The target is an RloB domain-containing protein from Treponema, possibly just one domain of it.

Target sequence: MRERRNIKYFFAVEGETEILYFQHLKKLISAEETRIANPIIRAEKLSPSKFAKKLPLVYSCVITAVFDVEDNNTEYKARFENILKEMHAAGKSGKSIKYELGYSNIDFELWIILHKKNLFSSIGSKKQYLSYINNLFNTNFEGLKEYKEENNFSRILSQITLNDVKNAVKGAELIMKQRHAESTPLKSYGYEWFDKNPSLSIHIAVNKILCECGI

Starting minibinder: MSLWSAIRRKHPSERPRYDAVLSAAESARRLSRSRRRSYSSSILRAIRYDDYDLARSLAADTELEALLRRRR

Nothing here is measured: every structure and every effect on binding comes from a computer prediction.

We begin with Y39R and D53N, and in silico, affinity falls far below that of the starting design, our baseline. The binder's Tyr39 only grazes the target's Lys54 and Pro56, while its Asp53 forms a salt bridge with target Lys26 and rests against Ile40. Asparagine gives up that negative charge, and arginine brings a positive one near a lysine. Either could hurt, but the candidate has no reliable pose to inspect.

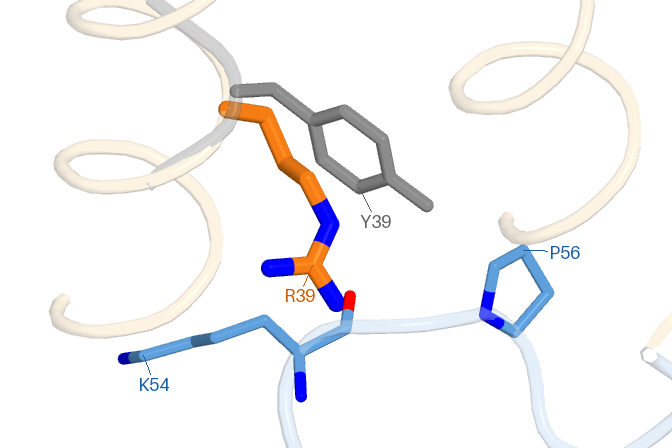
Y39R overlaid on the baseline pose near target Lys54 and Pro56, with the old side chain gray, the new one orange and target residues blue. Dashes in these pictures mark polar contacts in a single prediction; the text goes by what most predictions agree on, which may be fewer bonds.

The R35E and D51W candidate is predicted to bind worse, so we drop it. In the baseline, binder Arg35 hydrogen-bonds to the backbone of target Lys53 and Lys54, and the loop residue Asp51 pairs with target Lys26. Glutamate cannot donate those hydrogen bonds, and tryptophan cannot form the salt bridge. With the binder's placement uncertain, these remain plausible explanations.

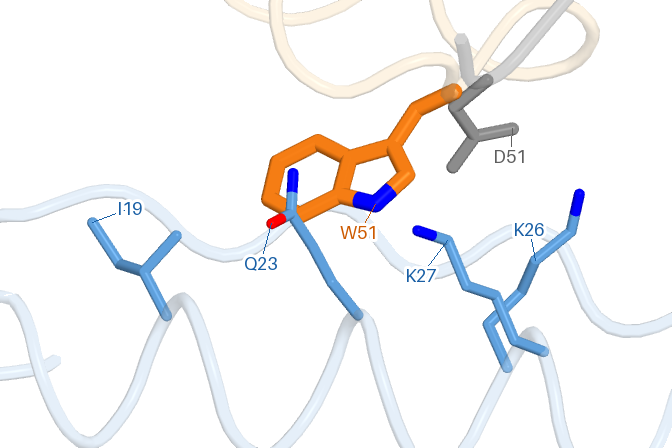
D51W overlaid on the baseline pose near target Ile19, Gln23, Lys26 and Lys27.

For D51E with D61F, the computed verdict is strongly destabilizing for binding. Binder Asp61, on helix 4, forms salt bridges with target Lys8 and Arg42, hydrogen-bonds to Tyr59 and touches Pro56. Phenylalanine offers only the packing. Glutamate at binder position 51 keeps its charge, so I suspect D61F more, though no dependable pose emerges and the swaps are not separated.

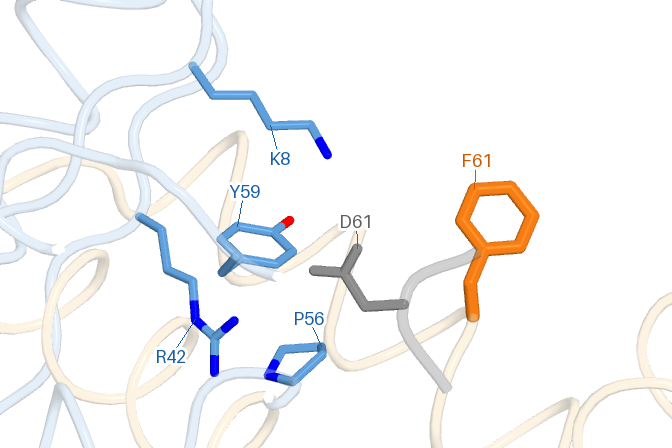
D61F overlaid on the baseline pose among target Lys8, Arg42, Pro56 and Tyr59.

Consider Y39F with S42E, which greatly worsens predicted binding. The first swap just removes a hydroxyl at the edge of the interface. The second replaces binder Ser42, on helix 3, which hydrogen-bonds to target Glu44. Setting one carboxylate beside another is likely to be repulsive, although the candidate gives no trustworthy complex to confirm it.

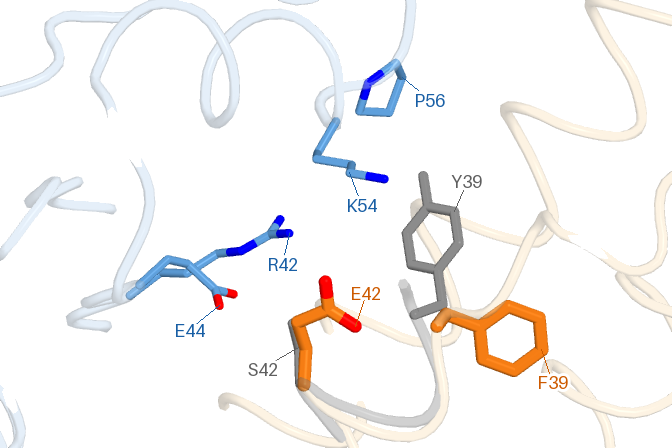
S42E and Y39F overlaid on the baseline pose near target Arg42, Glu44, Lys54 and Pro56.

Next come R48K and T62V, and the modelled consequence for complex formation is a large gain. Binder Lys48 keeps the salt bridge that arginine made with target Glu150, and binder position 62 has no lasting target contact as either threonine or valine. So the contacts don't explain the gain, and we can't credit either swap alone. Both go forward into the new baseline.

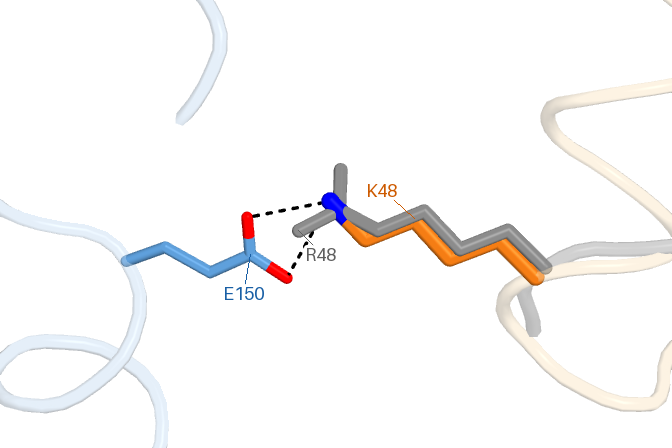
R48K beside target Glu150.

With D61S and L68V, computed affinity declines sharply. In this baseline, binder Asp61 pairs with target Arg42, hydrogen-bonds to Tyr59 and lies against Pro56, while binder Leu68 touches target Val58. Serine has no charge, and valine has less reach. Shortening both may loosen the hold of helix 4, and the binder is no longer placed with confidence.

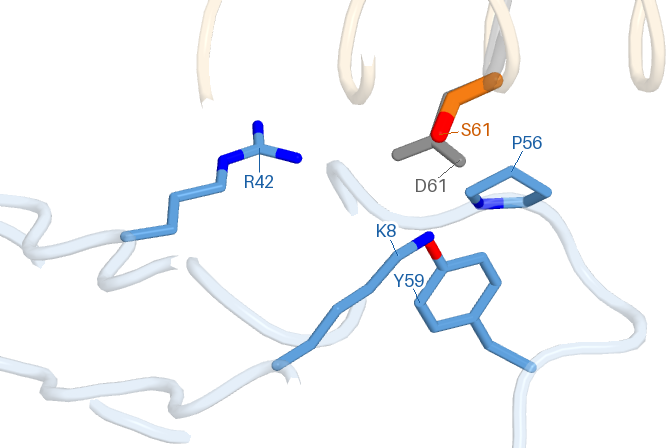
D61S overlaid on the baseline pose among target Lys8, Arg42, Pro56 and Tyr59.

The Y39W and Y49Q candidate is expected to bind worse. Tryptophan at binder position 39 turns a glancing contact into real packing against target Pro56. But binder Tyr49 lies across target Leu20, Gln23 and Glu150, hydrogen-bonding to the last, and glutamine keeps only the Gln23 contact. Binder Arg35 also loses its bond to the target's Lys53 backbone. Perhaps the broad tyrosine ring is worth more than the new packing.

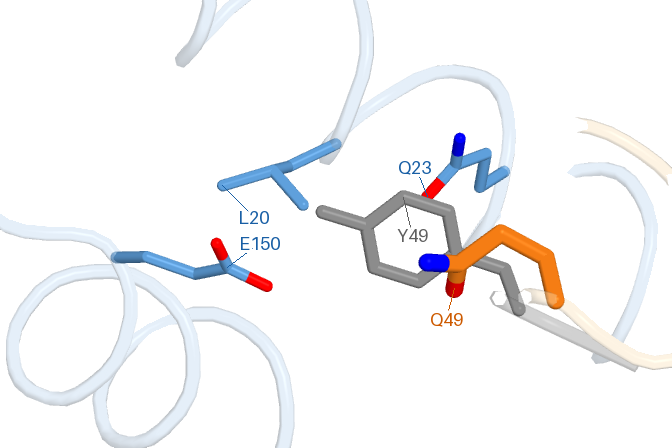
Y49Q beside target Leu20, Gln23 and Glu150.

For H11P with S42L, the computed verdict is stabilizing for binding. Binder position 11 sits in a loop and makes no persistent target contact before or after, though proline may stiffen that loop. Binder Ser42 hydrogen-bonds to target Glu44 and Lys54; leucine instead packs against Glu44, presumably along its carbon stem.

The neighbours adjust too. Binder Ser38 now hydrogen-bonds to target Lys54, and binder Arg45 to target Gln23. Meanwhile binder Arg35 lets go of the target's Lys53 backbone, and binder Tyr49 stops packing on target Glu150 but keeps its hydrogen bond there. We can't divide the credit, and both swaps join R48K and T62V in the baseline.

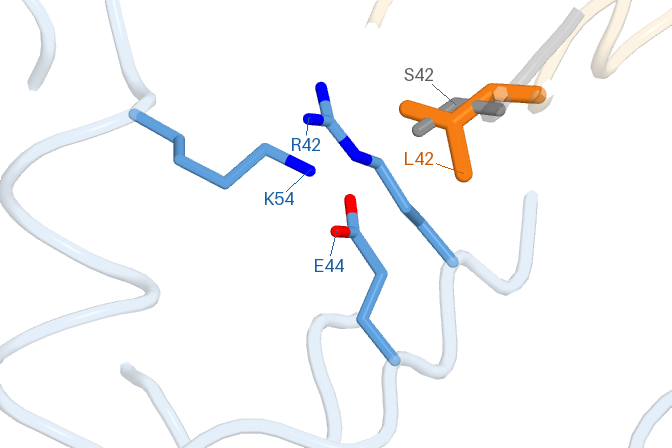
S42L among target Arg42, Glu44 and Lys54.

Now consider R45K with E65D, which weakens predicted binding severely. Binder Arg45 forms a salt bridge with target Glu16, packs against Ile19 and hydrogen-bonds to Gln23, whereas binder Glu65 only brushes target Lys54. Both swaps preserve charge, yet no reliable pose remains. Lysine may lack the reach and the broad hydrogen-bonding tip that let arginine serve these partners together.

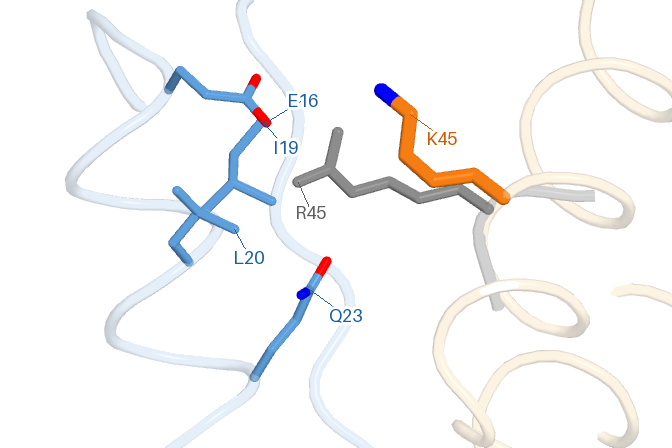
R45K overlaid on the baseline pose near target Glu16, Ile19, Leu20 and Gln23.

We turn to D51L and L64F, whose modelled effect on the complex is a heavy loss. Leucine at binder position 51 cannot keep the salt bridge to target Lys26. Binder Leu64 nestles against target Pro56, Val58 and Tyr59, a hydrophobic patch where a rigid ring may fit poorly. The pose is too uncertain to check.

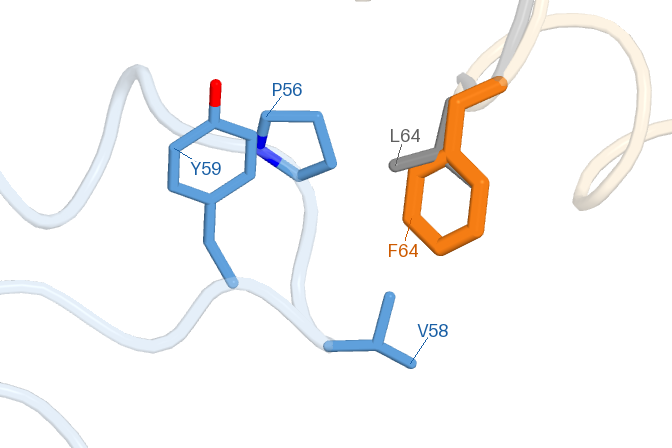
L64F overlaid on the baseline pose near target Pro56, Val58 and Tyr59.

In silico, Y49H with D61M has much lower affinity than the baseline, and no convincing pose. Histidine is smaller than binder Tyr49 and may struggle to cover target Leu20 and Gln23 while reaching Glu150. Methionine, for its part, cannot reproduce the salt bridge from binder Asp61 to target Arg42.

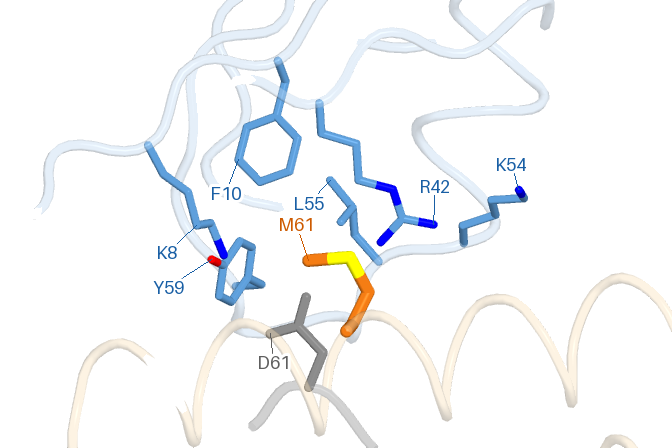
D61M with target Lys8, Phe10, Arg42, Lys54, Leu55 and Tyr59.

The L54M and D61S candidate is predicted to bind far worse. Here the binder adopts a different pose. Its Leu54 packs on target Ile40 and Arg42, but the methionine ends up at Pro56 and Tyr59, and binder Ser61 has no consistent partner. Every candidate so far that removes Asp61 fares badly, which suggests an anchoring role, although another swap always accompanies it.

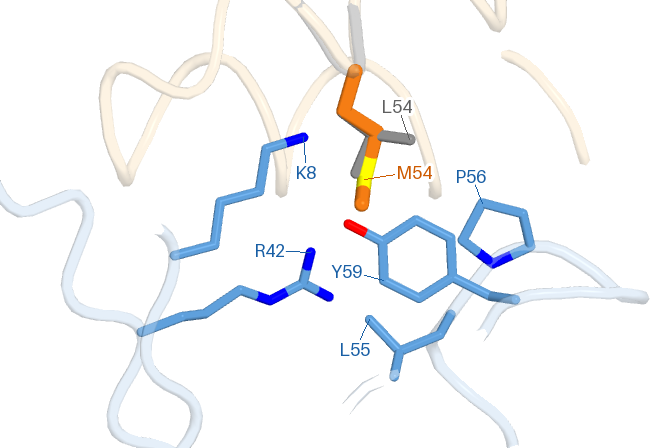
L54M, with the old binder overlaid on the new pose, near target Lys8, Arg42, Leu55, Pro56 and Tyr59.

For R45F with Y49H, the computed verdict is heavily destabilizing for binding. These positions lie a turn apart on the binder's helix 3. Phenylalanine might still pack on target Ile19, but it cannot pair with Glu16 or hydrogen-bond to Gln23, and histidine again shrinks the ring beside Leu20. No pose can be trusted, perhaps because adjoining supports weaken together.

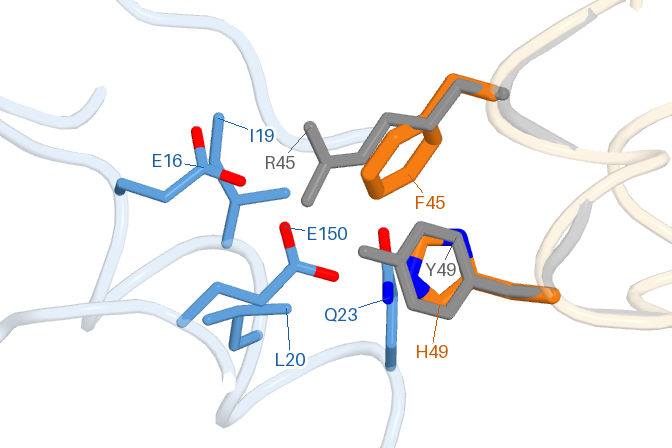
R45F and Y49H overlaid on the baseline pose near target Glu16, Ile19, Leu20, Gln23 and Glu150.

Consider R35Q with R45W, which leaves predicted binding much poorer. Glutamine can donate hydrogen bonds, but may not reach the target's Lys54 backbone as binder Arg35 does. Tryptophan at binder position 45 brings bulk and no charge for target Glu16. The placement is again unresolved, so this is reasoning from the old contacts.

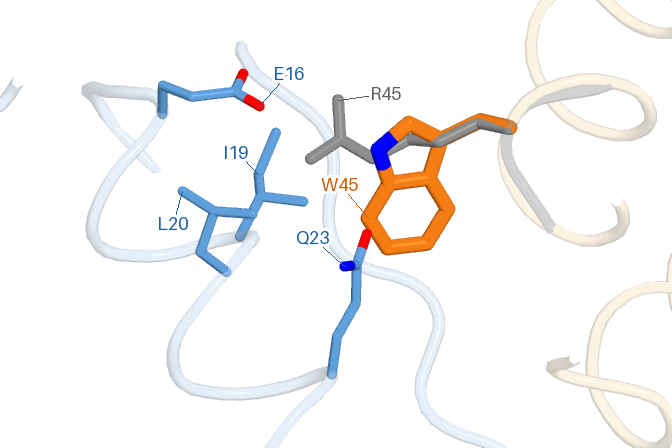
R45W overlaid on the baseline pose near target Glu16, Ile19, Leu20 and Gln23.

Take S38E and L68F, for which the modelled result is a large loss. You might expect glutamate at binder position 38 to pair with target Lys54, but the serine's hydrogen bond disappears and nothing steady replaces it. The pose shifts, and binder position 68, once skimming target Pro56 and Val58, now meets Phe120. That new aromatic contact apparently doesn't make up for the disturbance.

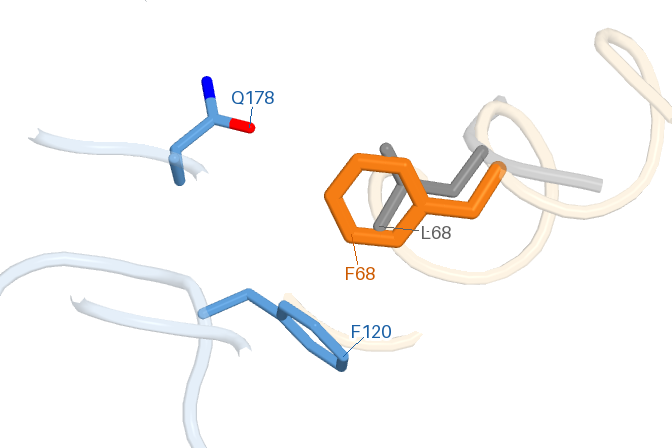
L68F, with the old binder overlaid on the new pose, near target Phe120 and Gln178.

With L54D and L58M, affinity in silico drops steeply. Locally, things look attractive: binder Asp54 keeps the leucine's contacts with target Ile40 and Arg42 and adds a salt bridge to Arg42, while binder Met58 still packs on that arginine.

But the pose shifts. Binder Arg35 gains bonds to the backbone of target Lys53 and Leu55, yet hydrogen bonds are lost from binder Ser38 to target Lys54, now only a packing contact, from binder Arg45 to target Gln23, and from binder Tyr49 to target Glu150. Those losses, and the cost of stripping water from a charge beside Ile40, may outweigh the new salt bridge.

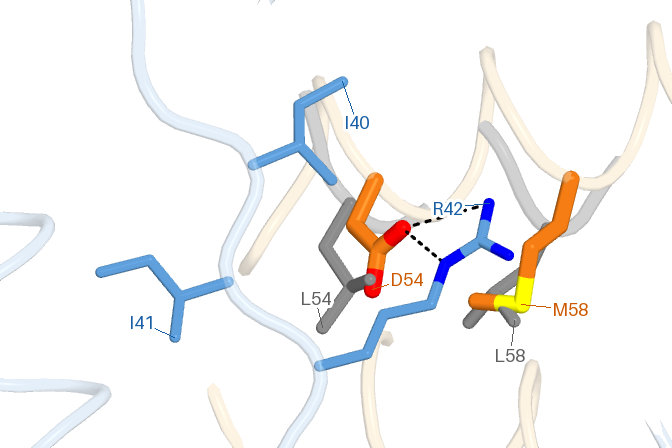
L54D and L58M beside target Ile40, Ile41 and Arg42.

The R45Y and L64M candidate is expected to bind far worse, with no secure pose. Tyrosine can hydrogen-bond but offers target Glu16 no positive charge, and methionine may sit less snugly than binder Leu64 on target Pro56, Val58 and Tyr59. Since lysine and the aromatics all fare badly at binder position 45, both arginine's shape and its charge may matter, though none is tested alone.

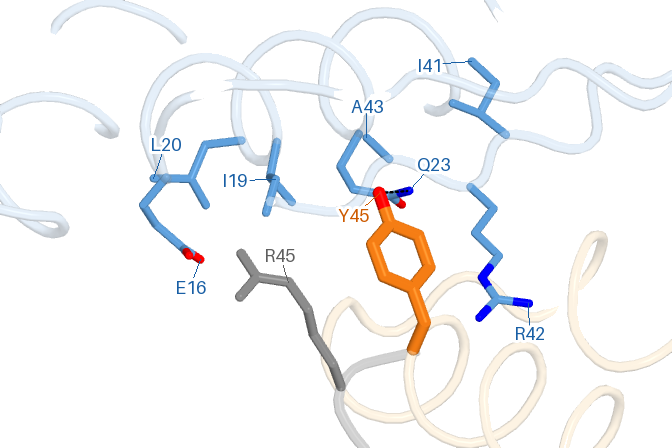
R45Y with target Glu16, Ile19, Leu20, Gln23, Ile41, Arg42 and Ala43.

For E65V with L68I, the computed verdict is sharply destabilizing for binding. Binder Glu65 only skims target Lys54, and binder Leu68 does the same at target Pro56 and Val58, so the contacts explain little. Both new residues branch close to the backbone, which might unsettle helix 4, but there is no reliable pose to judge by.

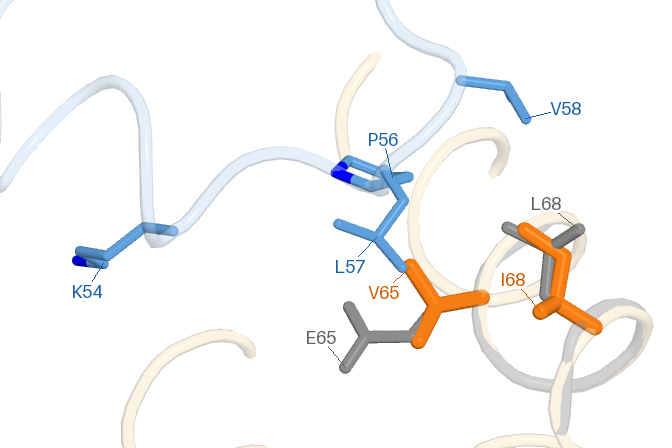
L68I and E65V overlaid on the baseline pose near target Lys54, Pro56, Leu57 and Val58.

The best design overall carries H11P, S42L, R48K and T62V. It is predicted to bind far better than the start, and its interface is modelled with confidence.

Final sequence: MSLWSAIRRKPPSERPRYDAVLSAAESARRLSRSRRRSYSSLILRAIKYDDYDLARSLAADVELEALLRRRR

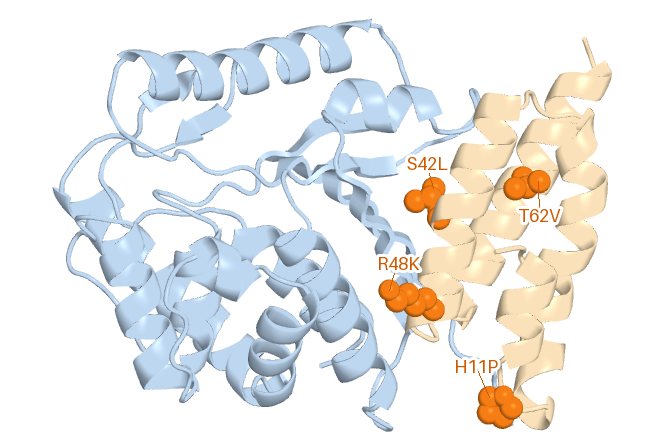
The whole final complex, with the target pale blue, the binder pale orange and the side chains that differ from the start as orange spheres.

So what does this target want? Bearing in mind that every swap comes paired with another, the predictions favor an interface carried by the binder's helices 3 and 4. On helix 3, they favor Arg45 reaching target Glu16, Ile19 and Gln23, and Tyr49 covering target Leu20 and Gln23 while bonding to Glu150. Binder Lys48 supplies a positive charge for that same glutamate, and binder Leu42 an uncharged surface against target Glu44. Binder Arg35 and the small, polar Ser38 hold target Lys54.

From the loop into helix 4, the predictions favor aspartates facing the target's positive charges: binder Asp51 and Asp53 at Lys26, and binder Asp61 at Arg42 and Tyr59. Around them, the binder's Leu54, Ser57 and Leu58 cover the strand bearing target Ile40 and Arg42, and its Leu64 rests on target Pro56, Val58 and Tyr59.

They argue against neutralizing those aspartates, replacing Arg45 even with lysine, shrinking Tyr49, or adding acids at binder positions 38, 42 and 54. And they give little reason to chase a new contact if it moves the binder and breaks the ones already there.